The target is a protein with a lipocalin/cytosolic fatty-acid binding domain, from the Cyanobacteriota/Melainabacteria group.

Target sequence: MQFGLKTSLTFFAATVCLAMPPMFPVQAQSAVQSVPFVDLKLYTGSWYEIASFETMFQDRDCAGTSATYTLNPDGTIKVWNQCYVPTFNGYRLDRIEGRAWVAEPNSQARLKVSFFGPFEGDYWVLALDENYQYALVGAPNRNYLWVLSRDPVMSESVYQSLLDTARSQGFDVSRLRLTPSREQGLNQGSARANSQVR

The binder is a 117-residue nanobody, starting as: QVQLQESGGGLVQPGGSLRLSCAASGFVDDIIEMRWYRQAPGEEREFVAFINVETGTTNYADSVKGRFTISRDNGKNTLYLQMNSLKPEDTAVYFCVADGVESPDSWGQGTQVTVSS

Computed backbone of the complex, before any changes:
């Protein structure tokens, strides 16, 4: 989770787009759309990961994965990501602190996030209910996607609604991996979170 | 770790009032927001109310707006839920939840509220 931000490949499709005539090559491209507005004072607190795209830079055994956001006085956001990784005789608590900031101030729905070092990733809120209980977050390049919830257990109907939104935005939802709960991960290691989605 | 203990539940007639309390102890300075959830038998857990500890910002589920009030006693680390105009559909176990930076998964044991004639 926290390590997926290291894979920024820069290719120069932008050069091609800049120099191209206005053409429709193979297909019309639909840009990812974030929600119209996020009140950051309501978005703070803890969010559990229900599912995400797997990356090569995350510990694949992460269980009970969560992010906790606090709003700093300067308007930036402190980020605490953590998960539990089973070990031979117990568990290791993996934690990393990061910082996020608004990249688009009118909506506050498009943020940049950075953990240690100079690298930053995109954090776009793609769906958010009116009570700030569940969210869909992704990157505009569609290489990252998270299904987040205040409750570590999410109903099947909510989960499928968020997947429908992800599909409508062009994300390949077959890449989603259900995140084990802390109990499931520590007891089983790799048992997927059937009990987290009902 | 943060420990939470709910109290104040009970049996009440429709139209009545109850005030739930949630006492927090342990790493209470780590708490950044607090919530109430409820769960009726055979139902999914339902969000009720939220308060941000630093800003005092609150939010409520539509089903309880205007009837329930969340508040907090800063000096005593106690969260309250004032429940007025209670209805049979408010019958549930009510849970207090605290989120902290280092302790994001702190739930109380719950307190039963029963609204019945």

Numbering is sequential along each chain, not an antibody scheme. The target's site spans helical Lys41 and Leu42, strand residues including Ser46, Tyr48, Thr68 and Trp80, and loops carrying Thr44, Gly45, Glu130 to Gln133, Arg150 and Asp151. All structures and outcomes here come from computation, not experiment. The baseline is the best design so far.

Q: Binder Asp99 in CDR3 packs on target Ser46, while binder Asp105 packs against and hydrogen-bonds to target Tyr48. Do D99I and D105N compromise predicted binding relative to the starting design?

A: Yes, they compromise it. No reliable pose emerges. Both remove a negative charge, but neither can be blamed individually.

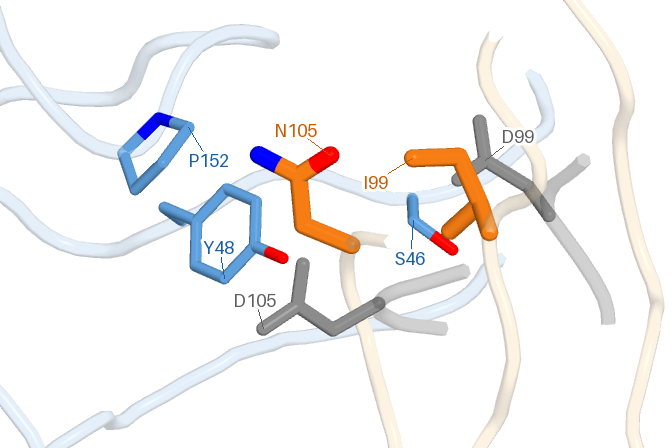
D99I and D105N near target Ser46, Tyr48 and Pro152, with old side chains gray, new ones orange and target residues blue. Here and below, any dashes link polar atoms that lie close in one sampled model; the text goes by what most predictions agree on, which may be fewer bonds.

Q: Binder Glu33 in CDR1 hydrogen-bonds to target Thr44 and the Gly45 backbone and forms a salt bridge with target Arg150. Binder Ser103 in CDR3 has no steady contact. After E33M and S103D, how well does this binder bind?

A: Probably far better than before, and this becomes the baseline. Met33 only grazes target Leu42, Thr44 and Arg150, and Asp103 makes no lasting contact. Binder Phe50 gains packing on target Tyr132, binder Asn59 bonds to the target Asn131 backbone, and a like-charge encounter between binder Arg35 and target Arg150 disappears. The nanobody may sit more comfortably, though the credit cannot be divided between the mutations.

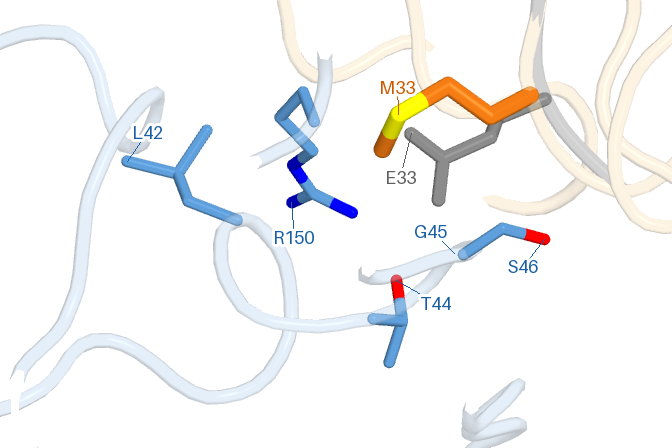
E33M near target Leu42, Thr44, Gly45 and Arg150.

Q: Binder Arg35 in CDR1 hydrogen-bonds to the backbone of target Arg150. Is the R35I variant predicted to bind more strongly?

A: No, it appears to bind far more weakly, with no dependable pose. Isoleucine lacks arginine's reach and hydrogen-bond donors, which may explain the loss.

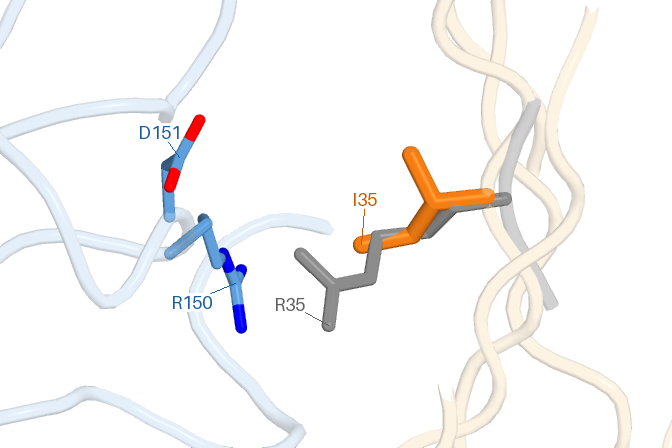
R35I beside target Arg150 and Asp151.

Q: Binder Glu54 in CDR2 brushes target Leu71, and binder Pro104 in CDR3 rests on target Ser66. E54D with P104G: good idea or bad idea for binding?

A: Bad idea; predicted binding drops. Asp54 grazes target Thr70, Gly104 only skims target Tyr48 and Gln82, and binder Ile32 loses its packing on target Thr70. Glycine may loosen the loop, but its effect is not isolated.

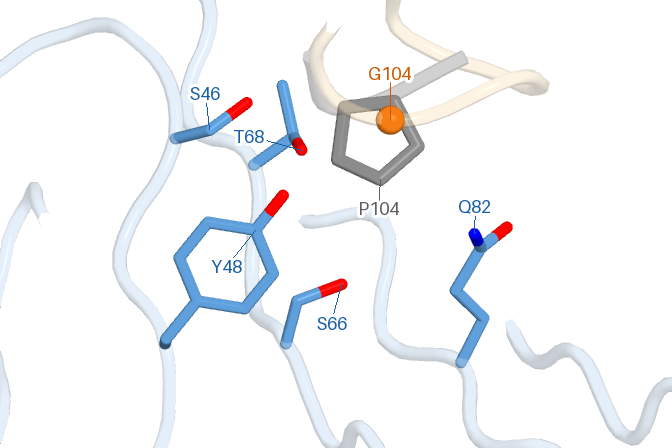
P104G near target Tyr48, Ser66 and Gln82.

Q: Binder Asn59 in CDR2 bonds to the target Asn131 backbone, and binder Val101 in CDR3 packs on target Trp80. Do N59E and V101L compromise predicted binding relative to the baseline?

A: Yes, severely, and the complex has no trustworthy pose. Glutamate cannot donate a hydrogen bond as asparagine does, and leucine adds bulk. Either could be responsible.

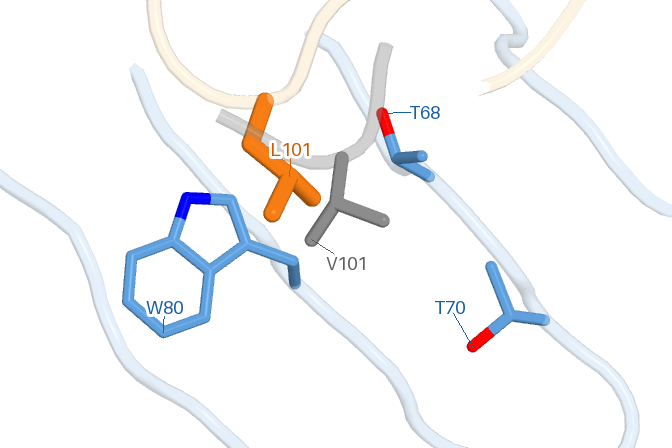
V101L near target Thr68, Thr70 and Trp80.

Q: Binder Asp99 sits against target Ser46. After D99N alone, how well does this binder bind?

A: Probably much less well than before. Asn99 still packs on Ser46, and binder Tyr37 gains target Asp151, but binder Phe50 loses target Tyr132. Since the two side chains have nearly the same shape, the carboxylate itself seems to matter, though the contacts do not show why.

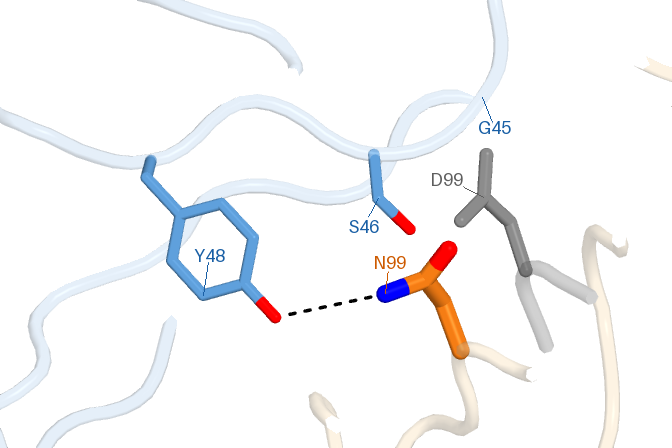
D99N near target Gly45, Ser46 and Tyr48.

Q: Binder Ile32 in CDR1 packs on target Gly45, Thr68 and Thr70, and binder Thr57 in CDR2 on target Leu42. Is the variant with I32P and T57Y predicted to bind more strongly?

A: No, it appears to bind far more weakly, and its placement is uncertain. Two packing contacts change at once, so this design cannot separate their effects.

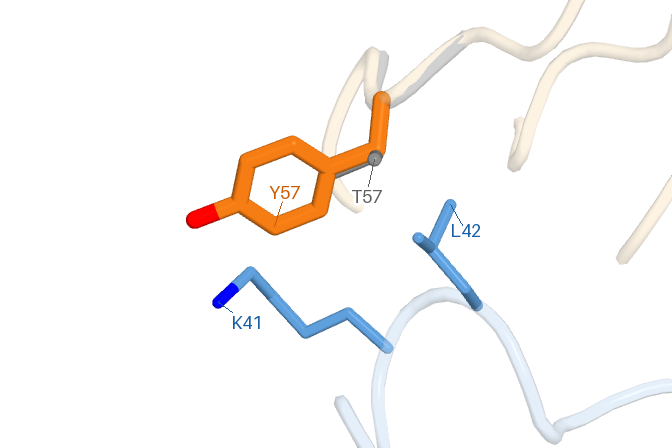
T57Y near target Lys41 and Leu42, with the variant laid onto the earlier design's pose.

Q: Take I32P alone, replacing the binder isoleucine that lies across target Gly45, Thr68 and Thr70. Good idea or bad idea?

A: Bad idea; predicted binding drops sharply. Pro32 scarcely reaches target Thr68, and binder Phe50 loses target Tyr132. Isoleucine probably covers these small residues in a way that proline's compact ring cannot.

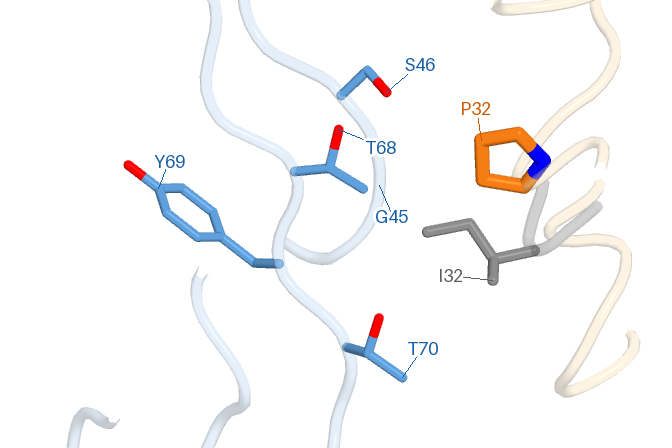
I32P near target Gly45, Thr68 and Thr70.

Q: Does T57Y alone, at the binder threonine resting on target Leu42, compromise predicted binding?

A: Yes, greatly, leaving no credible pose. Tyrosine may be too large for this spot. Each mutation of the pair is therefore damaging by itself.

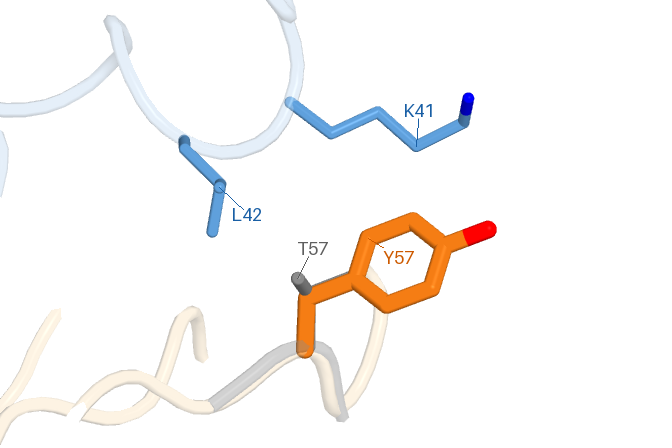
T57Y beside target Lys41 and Leu42.

Q: Binder Arg35 bonds to the target Arg150 backbone. After R35W, how well does this binder bind?

A: Probably far less well, and no convincing pose is found. Like isoleucine, tryptophan fails to replace arginine, suggesting that a long, flexible donor matters more than hydrophobic bulk.

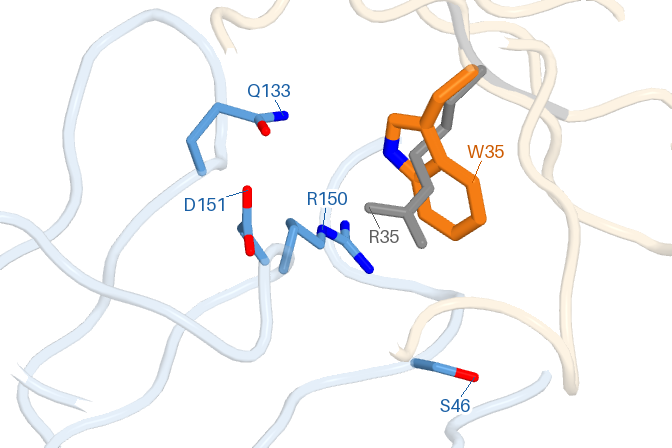
R35W near target Gln133, Arg150 and Asp151, with the variant laid onto the earlier design's pose.

Q: Binder Asn59 hydrogen-bonds to the target Asn131 backbone. Is the N59S variant predicted to bind more strongly?

A: No, it appears to bind more weakly. Ser59 merely brushes target Leu42, binder Phe50 loses target Tyr132, and binder Glu102 loses a backbone hydrogen bond with target Arg95. Asparagine probably offers both the reach that serine lacks and the donor that glutamate lacks.

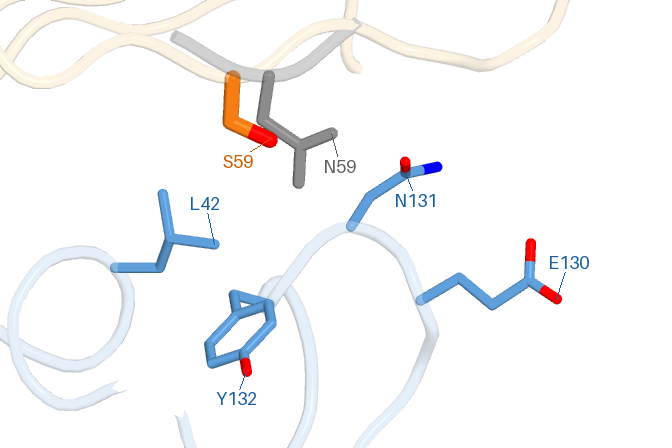
N59S near target Leu42, Asn131 and Tyr132.

Q: Binder Thr55 in CDR2 packs on target Lys41, and binder Pro104 on target Ser66. T55R with P104R: good idea or bad idea?

A: Bad idea; predicted binding falls steeply, with no reliable pose. Arg55 could repel target Lys41, or losing proline could unsettle CDR3, but the two remain unseparated.

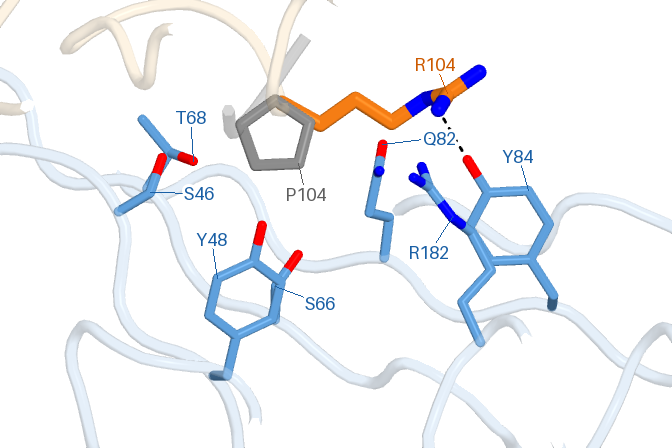
P104R near target Tyr48, Ser66, Gln82 and Arg182.

Q: Binder Gly100 in CDR3 lightly touches target Ser46 and Thr68. Does G100P compromise predicted binding relative to the baseline?

A: No, it's a large improvement and becomes the baseline. Pro100 makes the same faint contacts. Binder Met33 and Tyr37 gain packing on target Thr44 and Gln133, respectively, and binder Asn59 shifts its bond from the backbone of target Asn131 to the side chain. Binder Val101 and Glu102 lose their contacts with target Trp80 and Arg95. Proline probably helps indirectly, by holding CDR3 in a favorable shape.

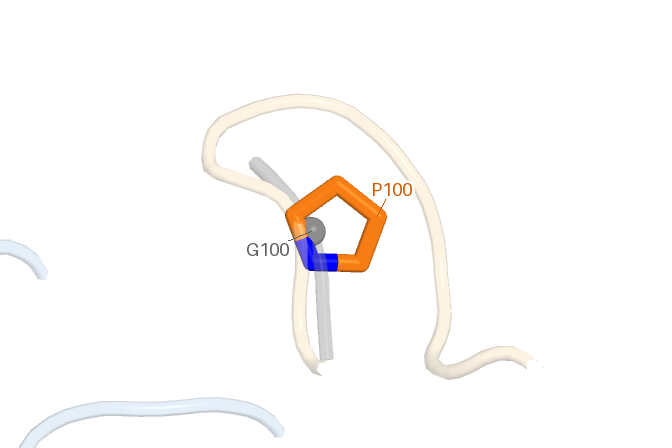
G100P, with no target residue close enough to be drawn.

Q: Binder Asp105 packs against and hydrogen-bonds to target Tyr48. After D105P, how well does this binder bind?

A: Probably better than before, so it becomes the baseline. Pro105 gives up the hydrogen bond but packs on target Ser46 and Tyr48. Binder Met33 gains target Gly45, binder Trp107 gains target Asp151, and binder Arg35 again bonds to the target Arg150 backbone. The proline ring likely suits the aromatic tyrosine while stiffening the loop.

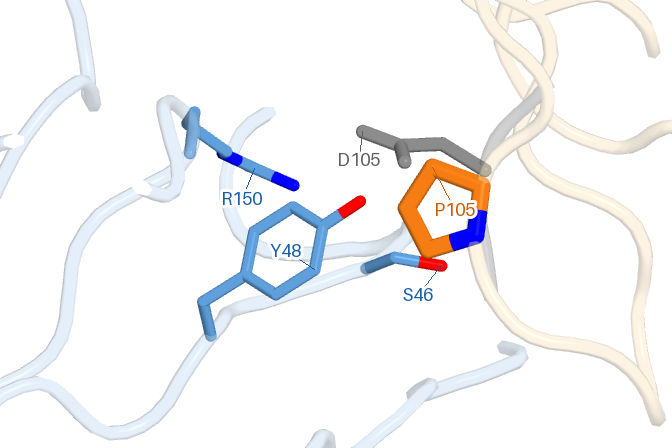
D105P near target Ser46, Tyr48 and Arg150.

Q: Binder Arg35 bonds to the target Arg150 backbone, and binder Pro105 lies on target Ser46 and Tyr48. Is the variant with R35N and P105E predicted to bind more strongly?

A: No, it appears far weaker and has no dependable pose. This fits the earlier losses on replacing Arg35, but removing the proline may also contribute.

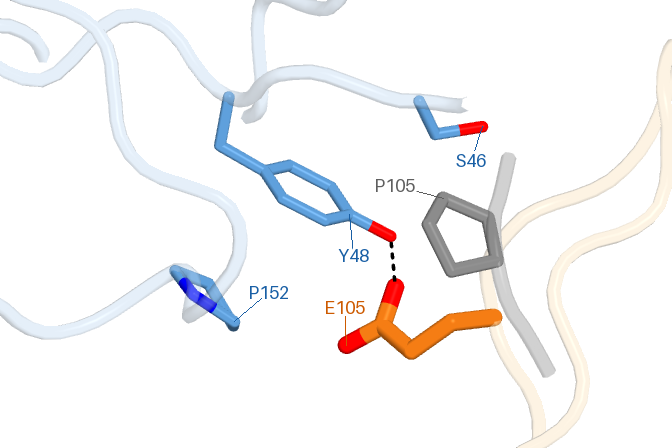
P105E near target Ser46, Tyr48 and Pro152.

Q: Binder Asp99 now packs on target Gly45 and Ser46 and bonds to the Ser46 backbone. D99Q: good idea or bad idea?

A: Bad idea; predicted binding drops heavily, and the pose is uncertain. Together with D99N, this suggests that a neutral amide of either length cannot stand in for aspartate.

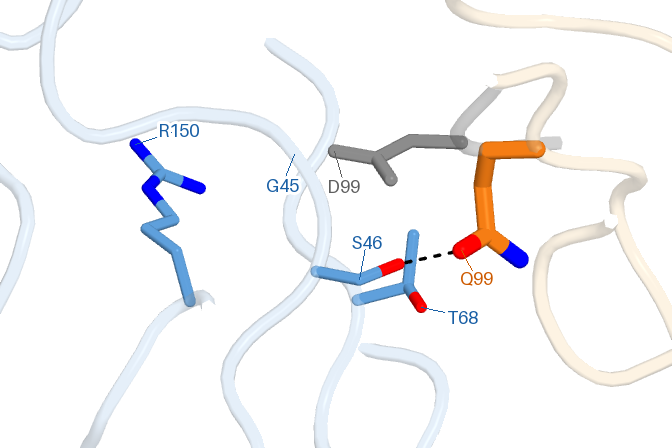
D99Q near target Gly45, Ser46, Thr68 and Arg150.

The best design overall carries E33M, G100P, S103D and D105P. It has a confidently modelled interface and is predicted to bind far better than the start.

Final sequence: QVQLQESGGGLVQPGGSLRLSCAASGFVDDIIMMRWYRQAPGEEREFVAFINVETGTTNYADSVKGRFTISRDNGKNTLYLQMNSLKPEDTAVYFCVADPVEDPPSWGQGTQVTVSS

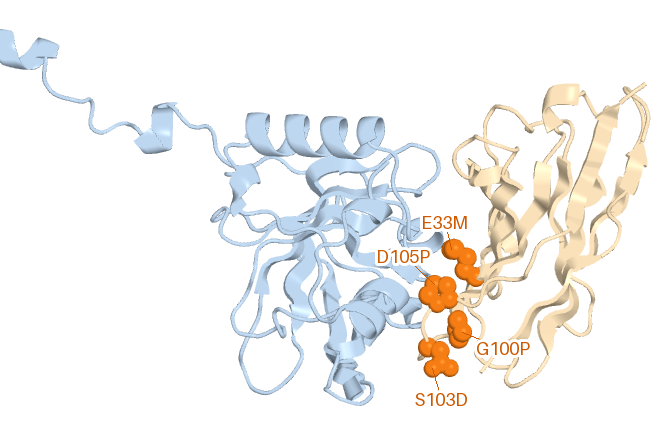
The final complex, with the target pale blue, the binder pale orange and side chains that differ from the start as orange spheres.

The predictions favor keeping binder Arg35 as a long donor to the target Arg150 backbone, Asp99 as a short acid at target Ser46, and Asn59 as an amide at target Asn131. They favor binder Ile32 for covering target Gly45 and Thr70, and a small Thr57 on target Leu42. Binder Tyr37, Phe47 and Phe50 pack along target Asn131 to Gln133, and binder Arg45 pairs with target Asp151, though none of these was varied.

The computed gains come from prolines at binder positions 100 and 105, the latter against target Tyr48, and from Met33 and Asp103 as a pair. The predictions advise against hydrophobic replacements for binder Arg35, neutralizing Asp99, shortening Asn59, proline at 32 and tyrosine at 57. Replacing binder Pro104 also looks risky, though it was changed only alongside other mutations.